User: What chemical problem does this site on Campylobacter acyl carrier protein pose for a 79-residue minibinder?

Target: MSEAQILLSDIGRDDISEQELNLLDDGIIDSVDIIALVAAMQSRYGKDLDAKFLSAENFQSIAALNNMIKNAYGV

Starting binder: SRKERLRENLPLFKKLAGALIEALAEDEEGREEAREYREQFDKAFGKILEADSDEAFAEIDDPDFEQLDYVFLKLLRAQ

Structure prediction before any mutation:
């Protein structure tokens, strides 16, 4: 499992497929999911997510989430 | 529930929304919009903060949650 898949599972969203490319645009996730993901990231990696990474594009897919995690945390 | 998940993360929700609003306000073009979103956010979020019991929280109207979601996602897209 990728880092994004682990985080999604942690927040109770293991229903989300790698095939979904427009998670926000299609309403599959919302602001509550985003906040939960950020909380899970900060807990897992031990530091706050820099707010510069908070963009809609970073939350549209598992691939985008993994790219954000790599850039923000080096993993 | 969605309401309970939000309740568990209220401080973070406020912190991130605030950071997005401040980023929008850095541009002169975004400053008026940021002021409007701050007002909308504070109004809806304030109602949620006033709920000091499980019953009061459960009675919060769905439109107030929808307004918070709307504002947050708009701020996120403006980045």
């Amino acid at each position: 499992m990728s880092e994004a898949q682990i985080l999604l599972s942690d927040i109770g969203r293991d229903d989300i497929s790698e095939q979904e490319l427009n998670l926000l645009d299609d309403g599959i996730i919302d602001s509550v999911d985003i906040i939960a993901l950020v909380a899970a990231m900060q807990s897992r990696y031990g530091k706050d997510l820099d707010a510069k990474f908070l963009s809609a594009e970073n939350f549209q897919s598992i691939a985008a989430l993994n790219n954000m995690i790599k850039n923000a945390y080096g993993v | 529930s969605r309401k309970e998940r939000l309740r568990e993360n209220l401080p973070l929700f406020k912190k991130l929304a605030g950071a997005l609003i401040e980023a929008l306000a850095e541009d002169e073009e975004g400053r008026e919009e940021a002021r409007e979103y701050r007002e909308q956010f504070d109004k809806a979020f304030g109602k949620i903060l006033e709920a000091d019991s499980d019953e009061a929280f459960a009675e919060i109207d769905d439109p107030d949650f929808e307004q918070l979601d709307y504002v947050f996602l708009k701020l996120l897209r403006a980045q």

Advisor: The binder must cover a greasy patch bordered by acids. Its first and fourth helices face the target's Val32, Ile35, Val38 and Leu54, with Asp25, Asp30, Asp33 and Asp48 nearby. All structures and binding changes here are computed, not measured.

Edits are always to the binder, and three-letter names mean target residues unless marked otherwise. Each step is compared with the best design so far, and only improvements carry forward.

User: What about arginine 2 to lysine, arginine 5 to lysine and leucine 6 to valine?

Advisor: The arginines form salt bridges with Asp30 and Asp33 respectively, and positions 5 and 6 touch Val32, the leucine only faintly. The modelled interaction gets weaker. Both lysines touch Val32, and only the Asp30 bridge survives, but these contacts do not establish the cause.

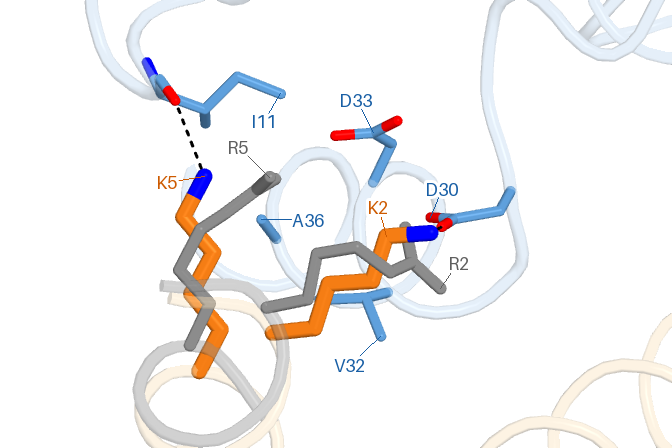
Arginines 2 and 5 to lysine near Asp30 and Asp33, with old side chains gray, new ones orange and target residues blue. Each close-up shows one of several predicted models, with close polar atoms joined by dashes; the text follows the consensus of the predictions, so the two can differ.

User: And phenylalanine 13 to tyrosine, leucine 49 to glutamate and leucine 73 to isoleucine?

Advisor: Phenylalanine rests against Ser31 and Ile35, leucine 73 meets Ser31, and leucine 49 has no stable partner. This step is expected to help, and all three edits carry forward. Tyrosine adds a hydrogen bond to Ser31, while isoleucine also reaches Leu24. Either may contribute, as might the glutamate outside the interface.

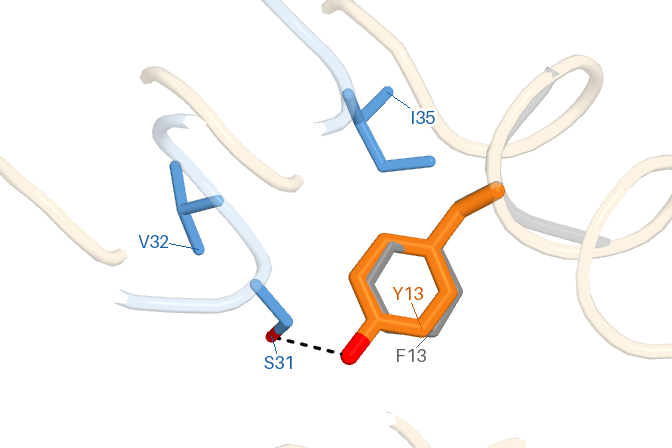
Phenylalanine 13 to tyrosine beside Ser31 and Ile35.

User: Leucine 12 to isoleucine, lysine 15 to serine and alanine 19 to methionine?

Advisor: Leucine covers Ile35, Val38 and Ala39, lysine pairs with Asp48, and alanine grazes Ala51. The combination is predicted to be harmful. Isoleucine keeps the same partners and methionine meets Ala51 and Leu54, but serine loses the salt bridge. That loss or the altered shapes could be responsible.

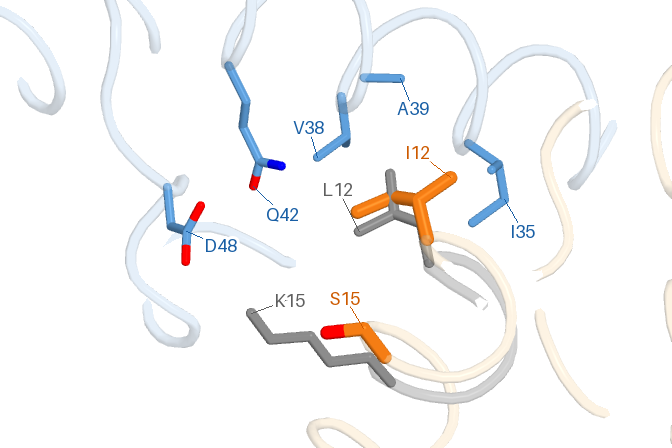
Leucine 12 to isoleucine and lysine 15 to serine, near Ile35 and Asp48.

User: How about arginine 5 to lysine, glutamine 67 to lysine and glutamine 79 to asparagine?

Advisor: Arginine contacts Val32 and Asp33, glutamine 79 touches Ser55, and glutamine 67 lacks a lasting contact. The edits are predicted to be harmless, but are not kept. Lysine 5 adds Ala36 and hydrogen-bonds to the Ile11 backbone, while asparagine bonds to the backbone of Ala51 and Leu54. Such bonds may merely replace those with water.

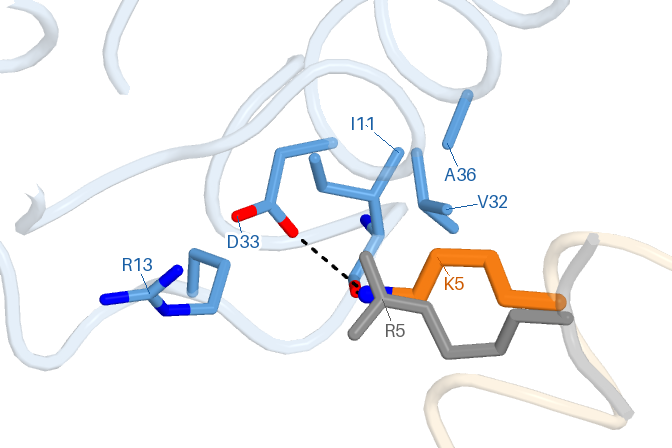
Arginine 5 to lysine near Ile11, Asp33 and Ala36.

User: Leucine 6 to lysine, leucine 12 to alanine and leucine 20 to tyrosine?

Advisor: These leucines cover Val32, the Ile35 patch and Leu54, respectively. The modelled interaction gets much weaker. Lysine still meets Val32, but alanine only brushes Ile35, and tyrosine leaves Leu54. Lost hydrophobic coverage is the likely cost.

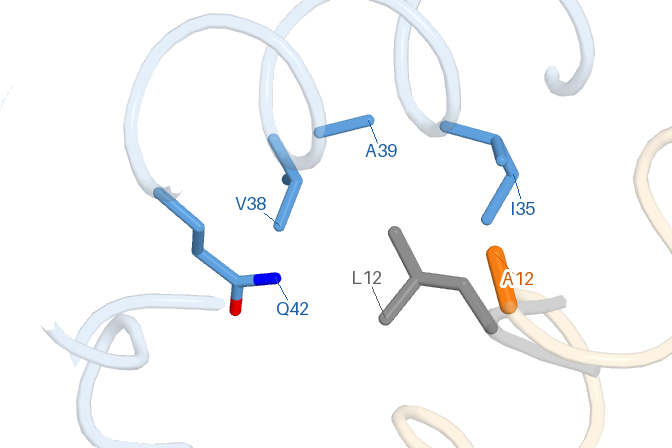
Leucine 12 to alanine facing Ile35, Val38 and Ala39.

User: What of arginine 5 to asparagine, leucine 16 to tryptophan and leucine 76 to histidine?

Advisor: Arginine pairs with Asp33, leucine 16 spans Ile35, Val38 and Leu54, and leucine 76 lies along Leu54 to Ala56. The variant is far less likely to bind, by the model. Asparagine loses the bridge, although both rings find additional partners. Their bulk, or histidine's polarity, may suit this surface poorly.

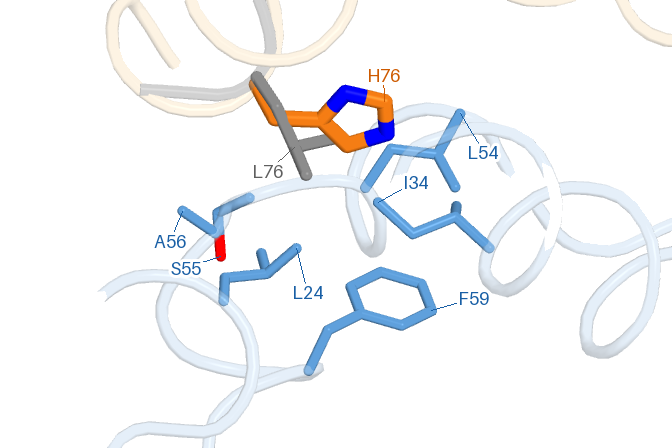
Leucine 76 to histidine near Ile34, Leu54 and Ala56.

User: Aspartate 69 to leucine, arginine 77 to phenylalanine and glutamine 79 to tyrosine?

Advisor: Aspartate hydrogen-bonds to Ser31's side chain and backbone, arginine pairs with Asp25, and glutamine touches Ser55. This is expected to hurt badly. Leucine now meets Val32, phenylalanine Ala56, and tyrosine Lys52 and Leu54. That packing probably cannot replace the lost polar bonds.

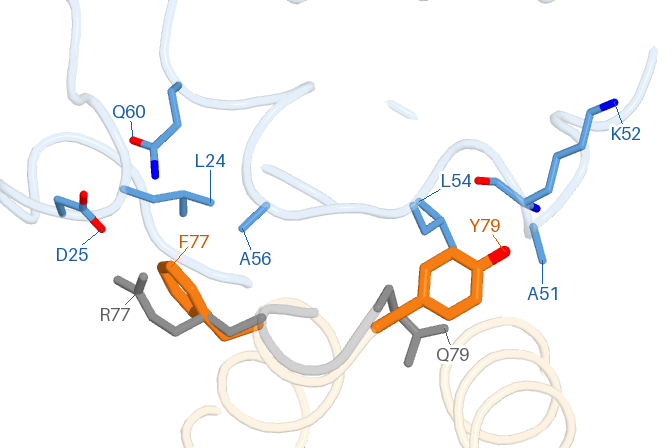
Arginine 77 to phenylalanine and glutamine 79 to tyrosine, near Asp25, Lys52 and Ala56.

User: Leucine 6 to tyrosine, isoleucine 73 to leucine and glutamine 79 to tyrosine?

Advisor: Leucine touches Val32, isoleucine Leu24 and Ser31, and glutamine Ser55. The set is expected to reduce affinity sharply. Position 6 keeps Val32, position 73 loses Leu24, and position 79 shifts to Lys52 and Leu54. Losing Leu24 may matter, but either tyrosine could share the blame.

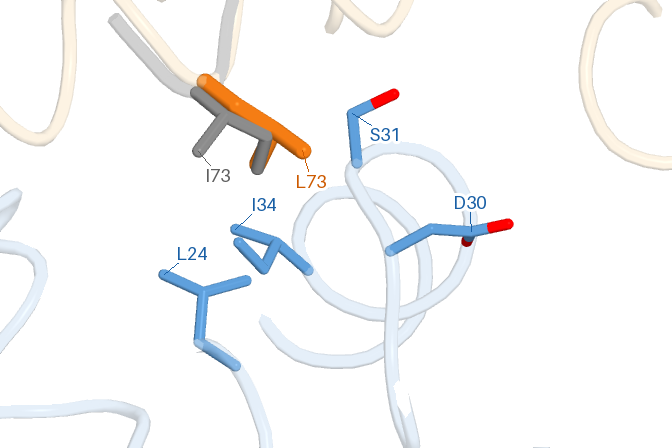
Isoleucine 73 to leucine beside Leu24 and Ser31.

User: What happens with asparagine 9 to valine, leucine 76 to tryptophan and arginine 77 to isoleucine?

Advisor: Asparagine touches Ile35, leucine's backbone hydrogen-bonds to Ala56, and arginine bridges to Asp25. The modelled interaction weakens greatly. Valine retains Ile35 and tryptophan reaches Ile34 and Phe59, but the Ala56 bond and Asp25 bridge disappear, plausibly outweighing a new bond to Ser55's backbone.

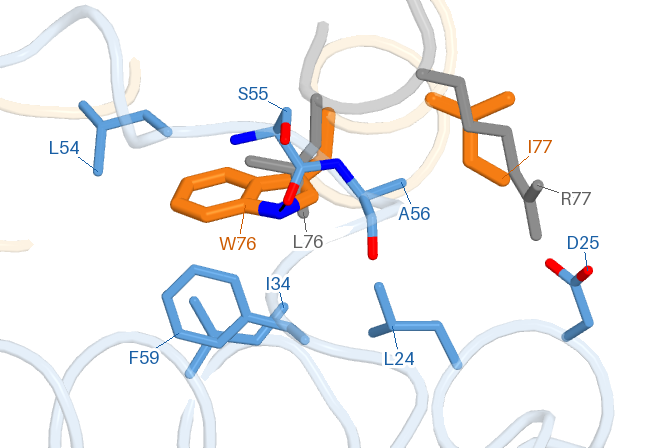
Leucine 76 to tryptophan and arginine 77 to isoleucine, near Asp25, Ala56 and Phe59.

User: Arginine 2 to lysine, lysine 15 to tyrosine and glutamine 79 to asparagine?

Advisor: Their main partners are Asp30, Asp48 and Ser55, respectively. Predicted binding is about unchanged, so the best design so far stays. Lysine 2 preserves its bridge, tyrosine loses Asp48, and asparagine bonds to the Ala51 and Leu54 backbone. The Asp48 bridge may be dispensable, or its loss offset.

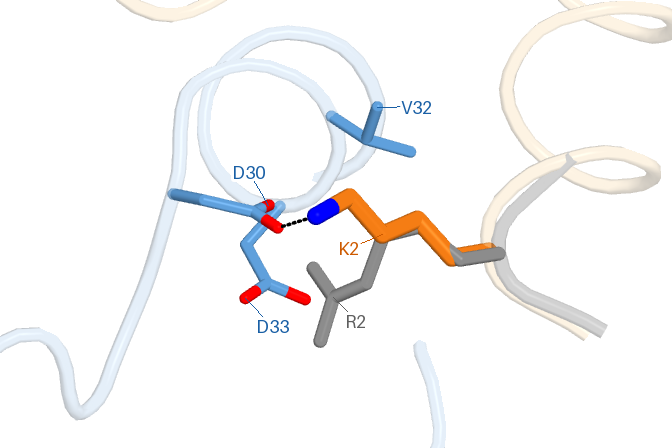
Arginine 2 to lysine beside Asp30 and Val32.

User: Leucine 6 to asparagine, isoleucine 73 to proline and arginine 77 to alanine?

Advisor: Leucine meets Val32, isoleucine Leu24 and Ser31, and arginine Asp25. This step is predicted to be very harmful. Asparagine keeps Val32 and proline Leu24, but alanine loses the bridge. Proline may also distort the helix, since binder Leu76 loses its backbone bond to Ala56.

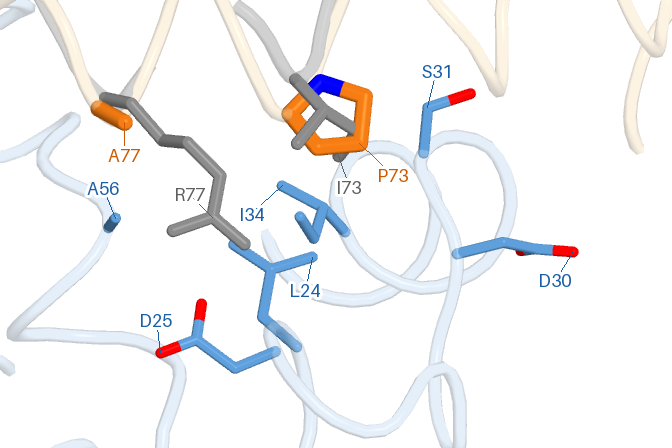
Isoleucine 73 to proline and arginine 77 to alanine, near Leu24 and Asp25.

User: And arginine 5 to lysine, leucine 12 to tyrosine and phenylalanine 72 to leucine?

Advisor: Arginine pairs with Asp33, leucine covers Ile35, Val38 and Ala39, and phenylalanine meets Ser31 and Ile35. By the model, binding becomes much less likely. Positions 5 and 72 retain those partners, whereas tyrosine only skims the target. Poor fit at 12 seems likely, though shrinking 72 may contribute.

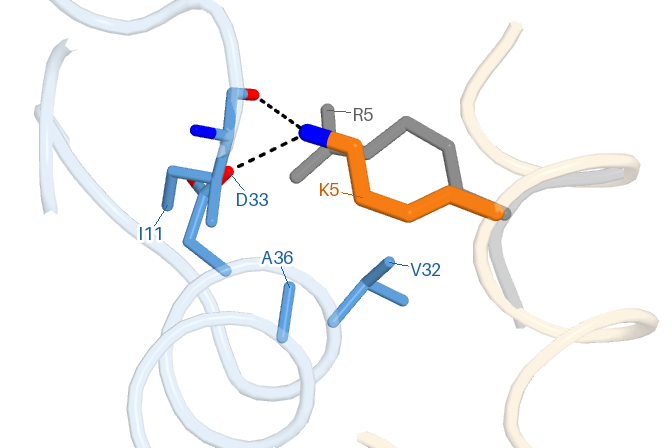
Arginine 5 to lysine near Ile11, Val32 and Asp33.

User: Arginine 5 to isoleucine, leucine 6 to alanine and leucine 20 to glutamate?

Advisor: The first two touch Val32, arginine also pairs with Asp33, and leucine 20 meets Leu54. Expected affinity drops steeply. Isoleucine keeps only Val32, alanine scarcely reaches it, and glutamate lies against Leu54. Added negative charge probably suits neither that greasy neighbour nor this acidic target.

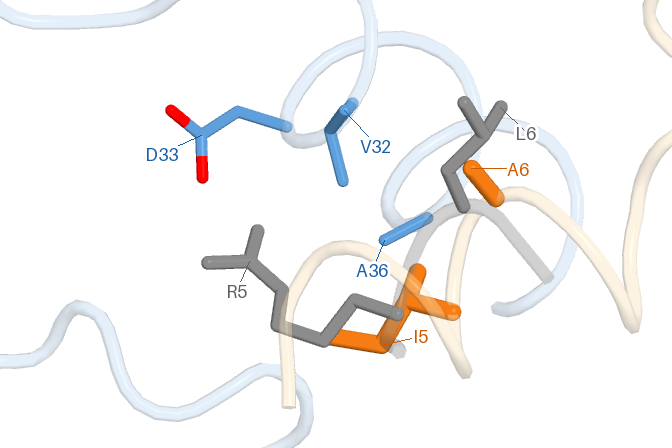
Arginine 5 to isoleucine and leucine 6 to alanine, beside Val32 and Asp33.

User: How do aspartate 69 to glycine, phenylalanine 72 to leucine and leucine 76 to phenylalanine fare?

Advisor: Aspartate bonds to Ser31, phenylalanine covers Ser31 and Ile35, and leucine lines Leu54 to Ala56. The edits are expected to hurt considerably. Position 72 keeps its partners and the new ring reaches Ile34 and Phe59, but glycine loses the Ser31 bonds and may loosen the helix.

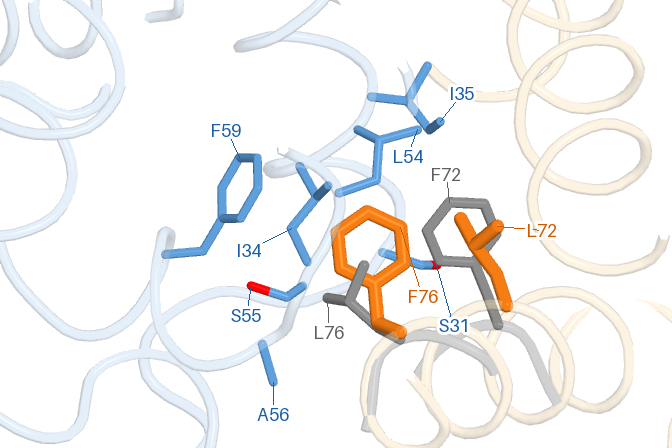
Phenylalanine 72 to leucine and leucine 76 to phenylalanine, near Ile35, Leu54 and Phe59.

User: Arginine 2 to phenylalanine, leucine 12 to alanine and phenylalanine 72 to serine?

Advisor: Arginine bridges to Asp30, while the other two share Ile35. The modelled interaction gets far weaker. The new ring touches Asp30 and Val32 without pairing charges, and alanine and serine hardly reach the target, probably leaving the hydrophobic centre poorly covered.

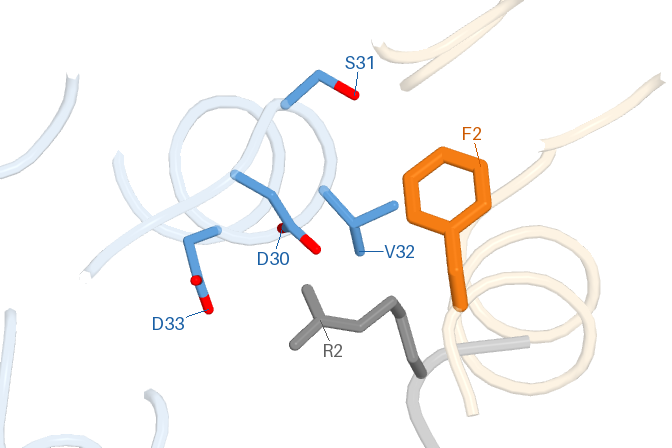
Arginine 2 to phenylalanine beside Asp30 and Val32.

User: Arginine 2 to serine, leucine 16 to glutamate and phenylalanine 72 to histidine?

Advisor: Arginine pairs with Asp30, leucine spans Ile35, Val38 and Leu54, and phenylalanine meets Ser31 and Ile35. The model predicts severe harm. Serine loses the bridge and glutamate loses Val38, though histidine adds Ile34. Burying an acid against Ile35 and Leu54 is probably costly.

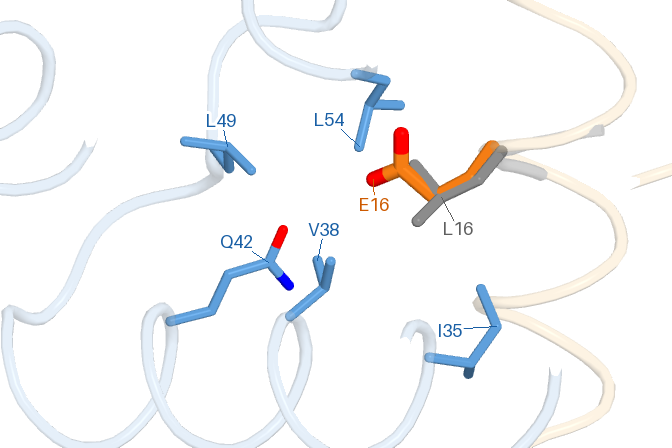
Leucine 16 to glutamate among Ile35, Val38 and Leu54.

User: Arginine 5 to lysine, glutamate 50 to alanine and aspartate 52 to lysine?

Advisor: Arginine contacts Val32 and Asp33, while neither binder acid has a steady partner. The step is expected to enhance affinity, so all three edits are kept. Lysine 5 touches Val32 and Ala36 and bonds to Ile11's backbone, without the Asp33 bridge. Positions 50 and 52 remain off the interface. Since earlier combinations containing lysine 5 show no gain, a less negative binder may be the advantage.

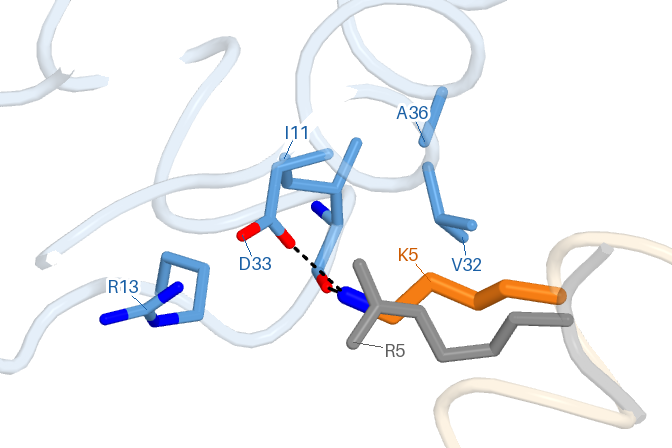
Arginine 5 to lysine near Ile11, Val32 and Ala36.

User: What about leucine 6 to methionine, phenylalanine 72 to lysine and arginine 77 to tyrosine?

Advisor: Leucine touches Val32, phenylalanine Ser31 and Ile35, and arginine Asp25. This variant is much less likely to bind, by the model. It cannot be placed reliably, so its contacts are unknown. A charge beside Ile35 and removal of Asp25's partner are possible causes.

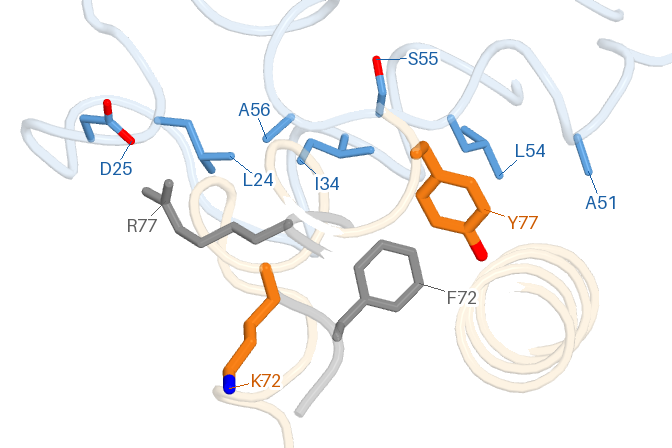
Phenylalanine 72 to lysine and arginine 77 to tyrosine, overlaid on the earlier design's pose near Asp25 and Ile34.

User: Arginine 2 to isoleucine, leucine 16 to valine and leucine 20 to lysine?

Advisor: Arginine pairs with Asp30, both leucines touch Leu54, and leucine 16 also covers Ile35 and Val38. The modelled interaction gets weaker. Isoleucine trades the bridge for Val32, and valine falls short of Val38. Lysine's new bond to Leu54's backbone apparently does not compensate.

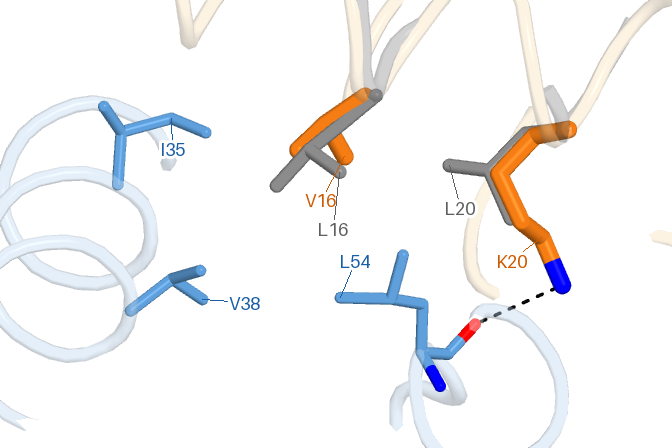
Leucine 16 to valine and leucine 20 to lysine, near Val38 and Leu54.

User: Which design comes out best overall?

Advisor: The one combining phenylalanine 13 to tyrosine, leucine 49 to glutamate and leucine 73 to isoleucine with arginine 5 to lysine, glutamate 50 to alanine and aspartate 52 to lysine. It is predicted to bind better than the start, with a confidently modelled interface.

Final binder: SRKEKLRENLPLYKKLAGALIEALAEDEEGREEAREYREQFDKAFGKIEAAKSDEAFAEIDDPDFEQLDYVFIKLLRAQ

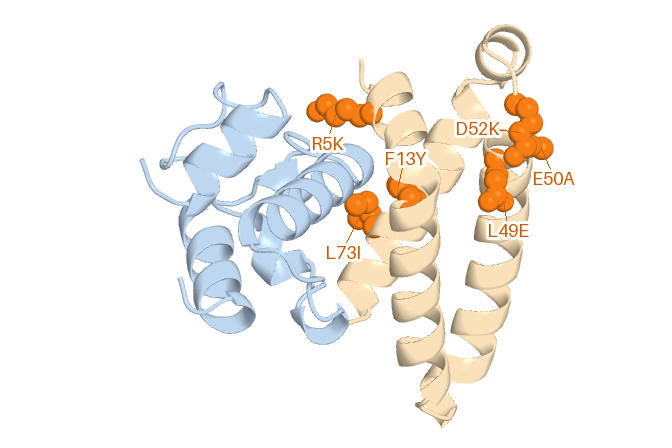
The final complex, with the target pale blue, the binder pale orange and side chains differing from the start as orange spheres.

User: What does this target want from a binder?

Advisor: The predictions favor a closely fitted hydrophobic centre: binder Leu12, Leu16, Leu20, Phe72 and Leu76 over the target's Ile35, Val38 and Leu54. Around target Ser31, they favor hydrogen bonds from binder Tyr13 and Asp69, with binder Ile73 reaching target Leu24. At the rim, positive side chains at binder positions 2 and 77 suit Asp30 and Asp25, and less negative charge elsewhere may help.

They disfavor combinations that shrink, charge or greatly enlarge the central side chains, or put proline or glycine in the fourth helix. Extra contacts alone do not ensure stronger predicted binding. Because the edits come in groups, each position's preference remains an inference.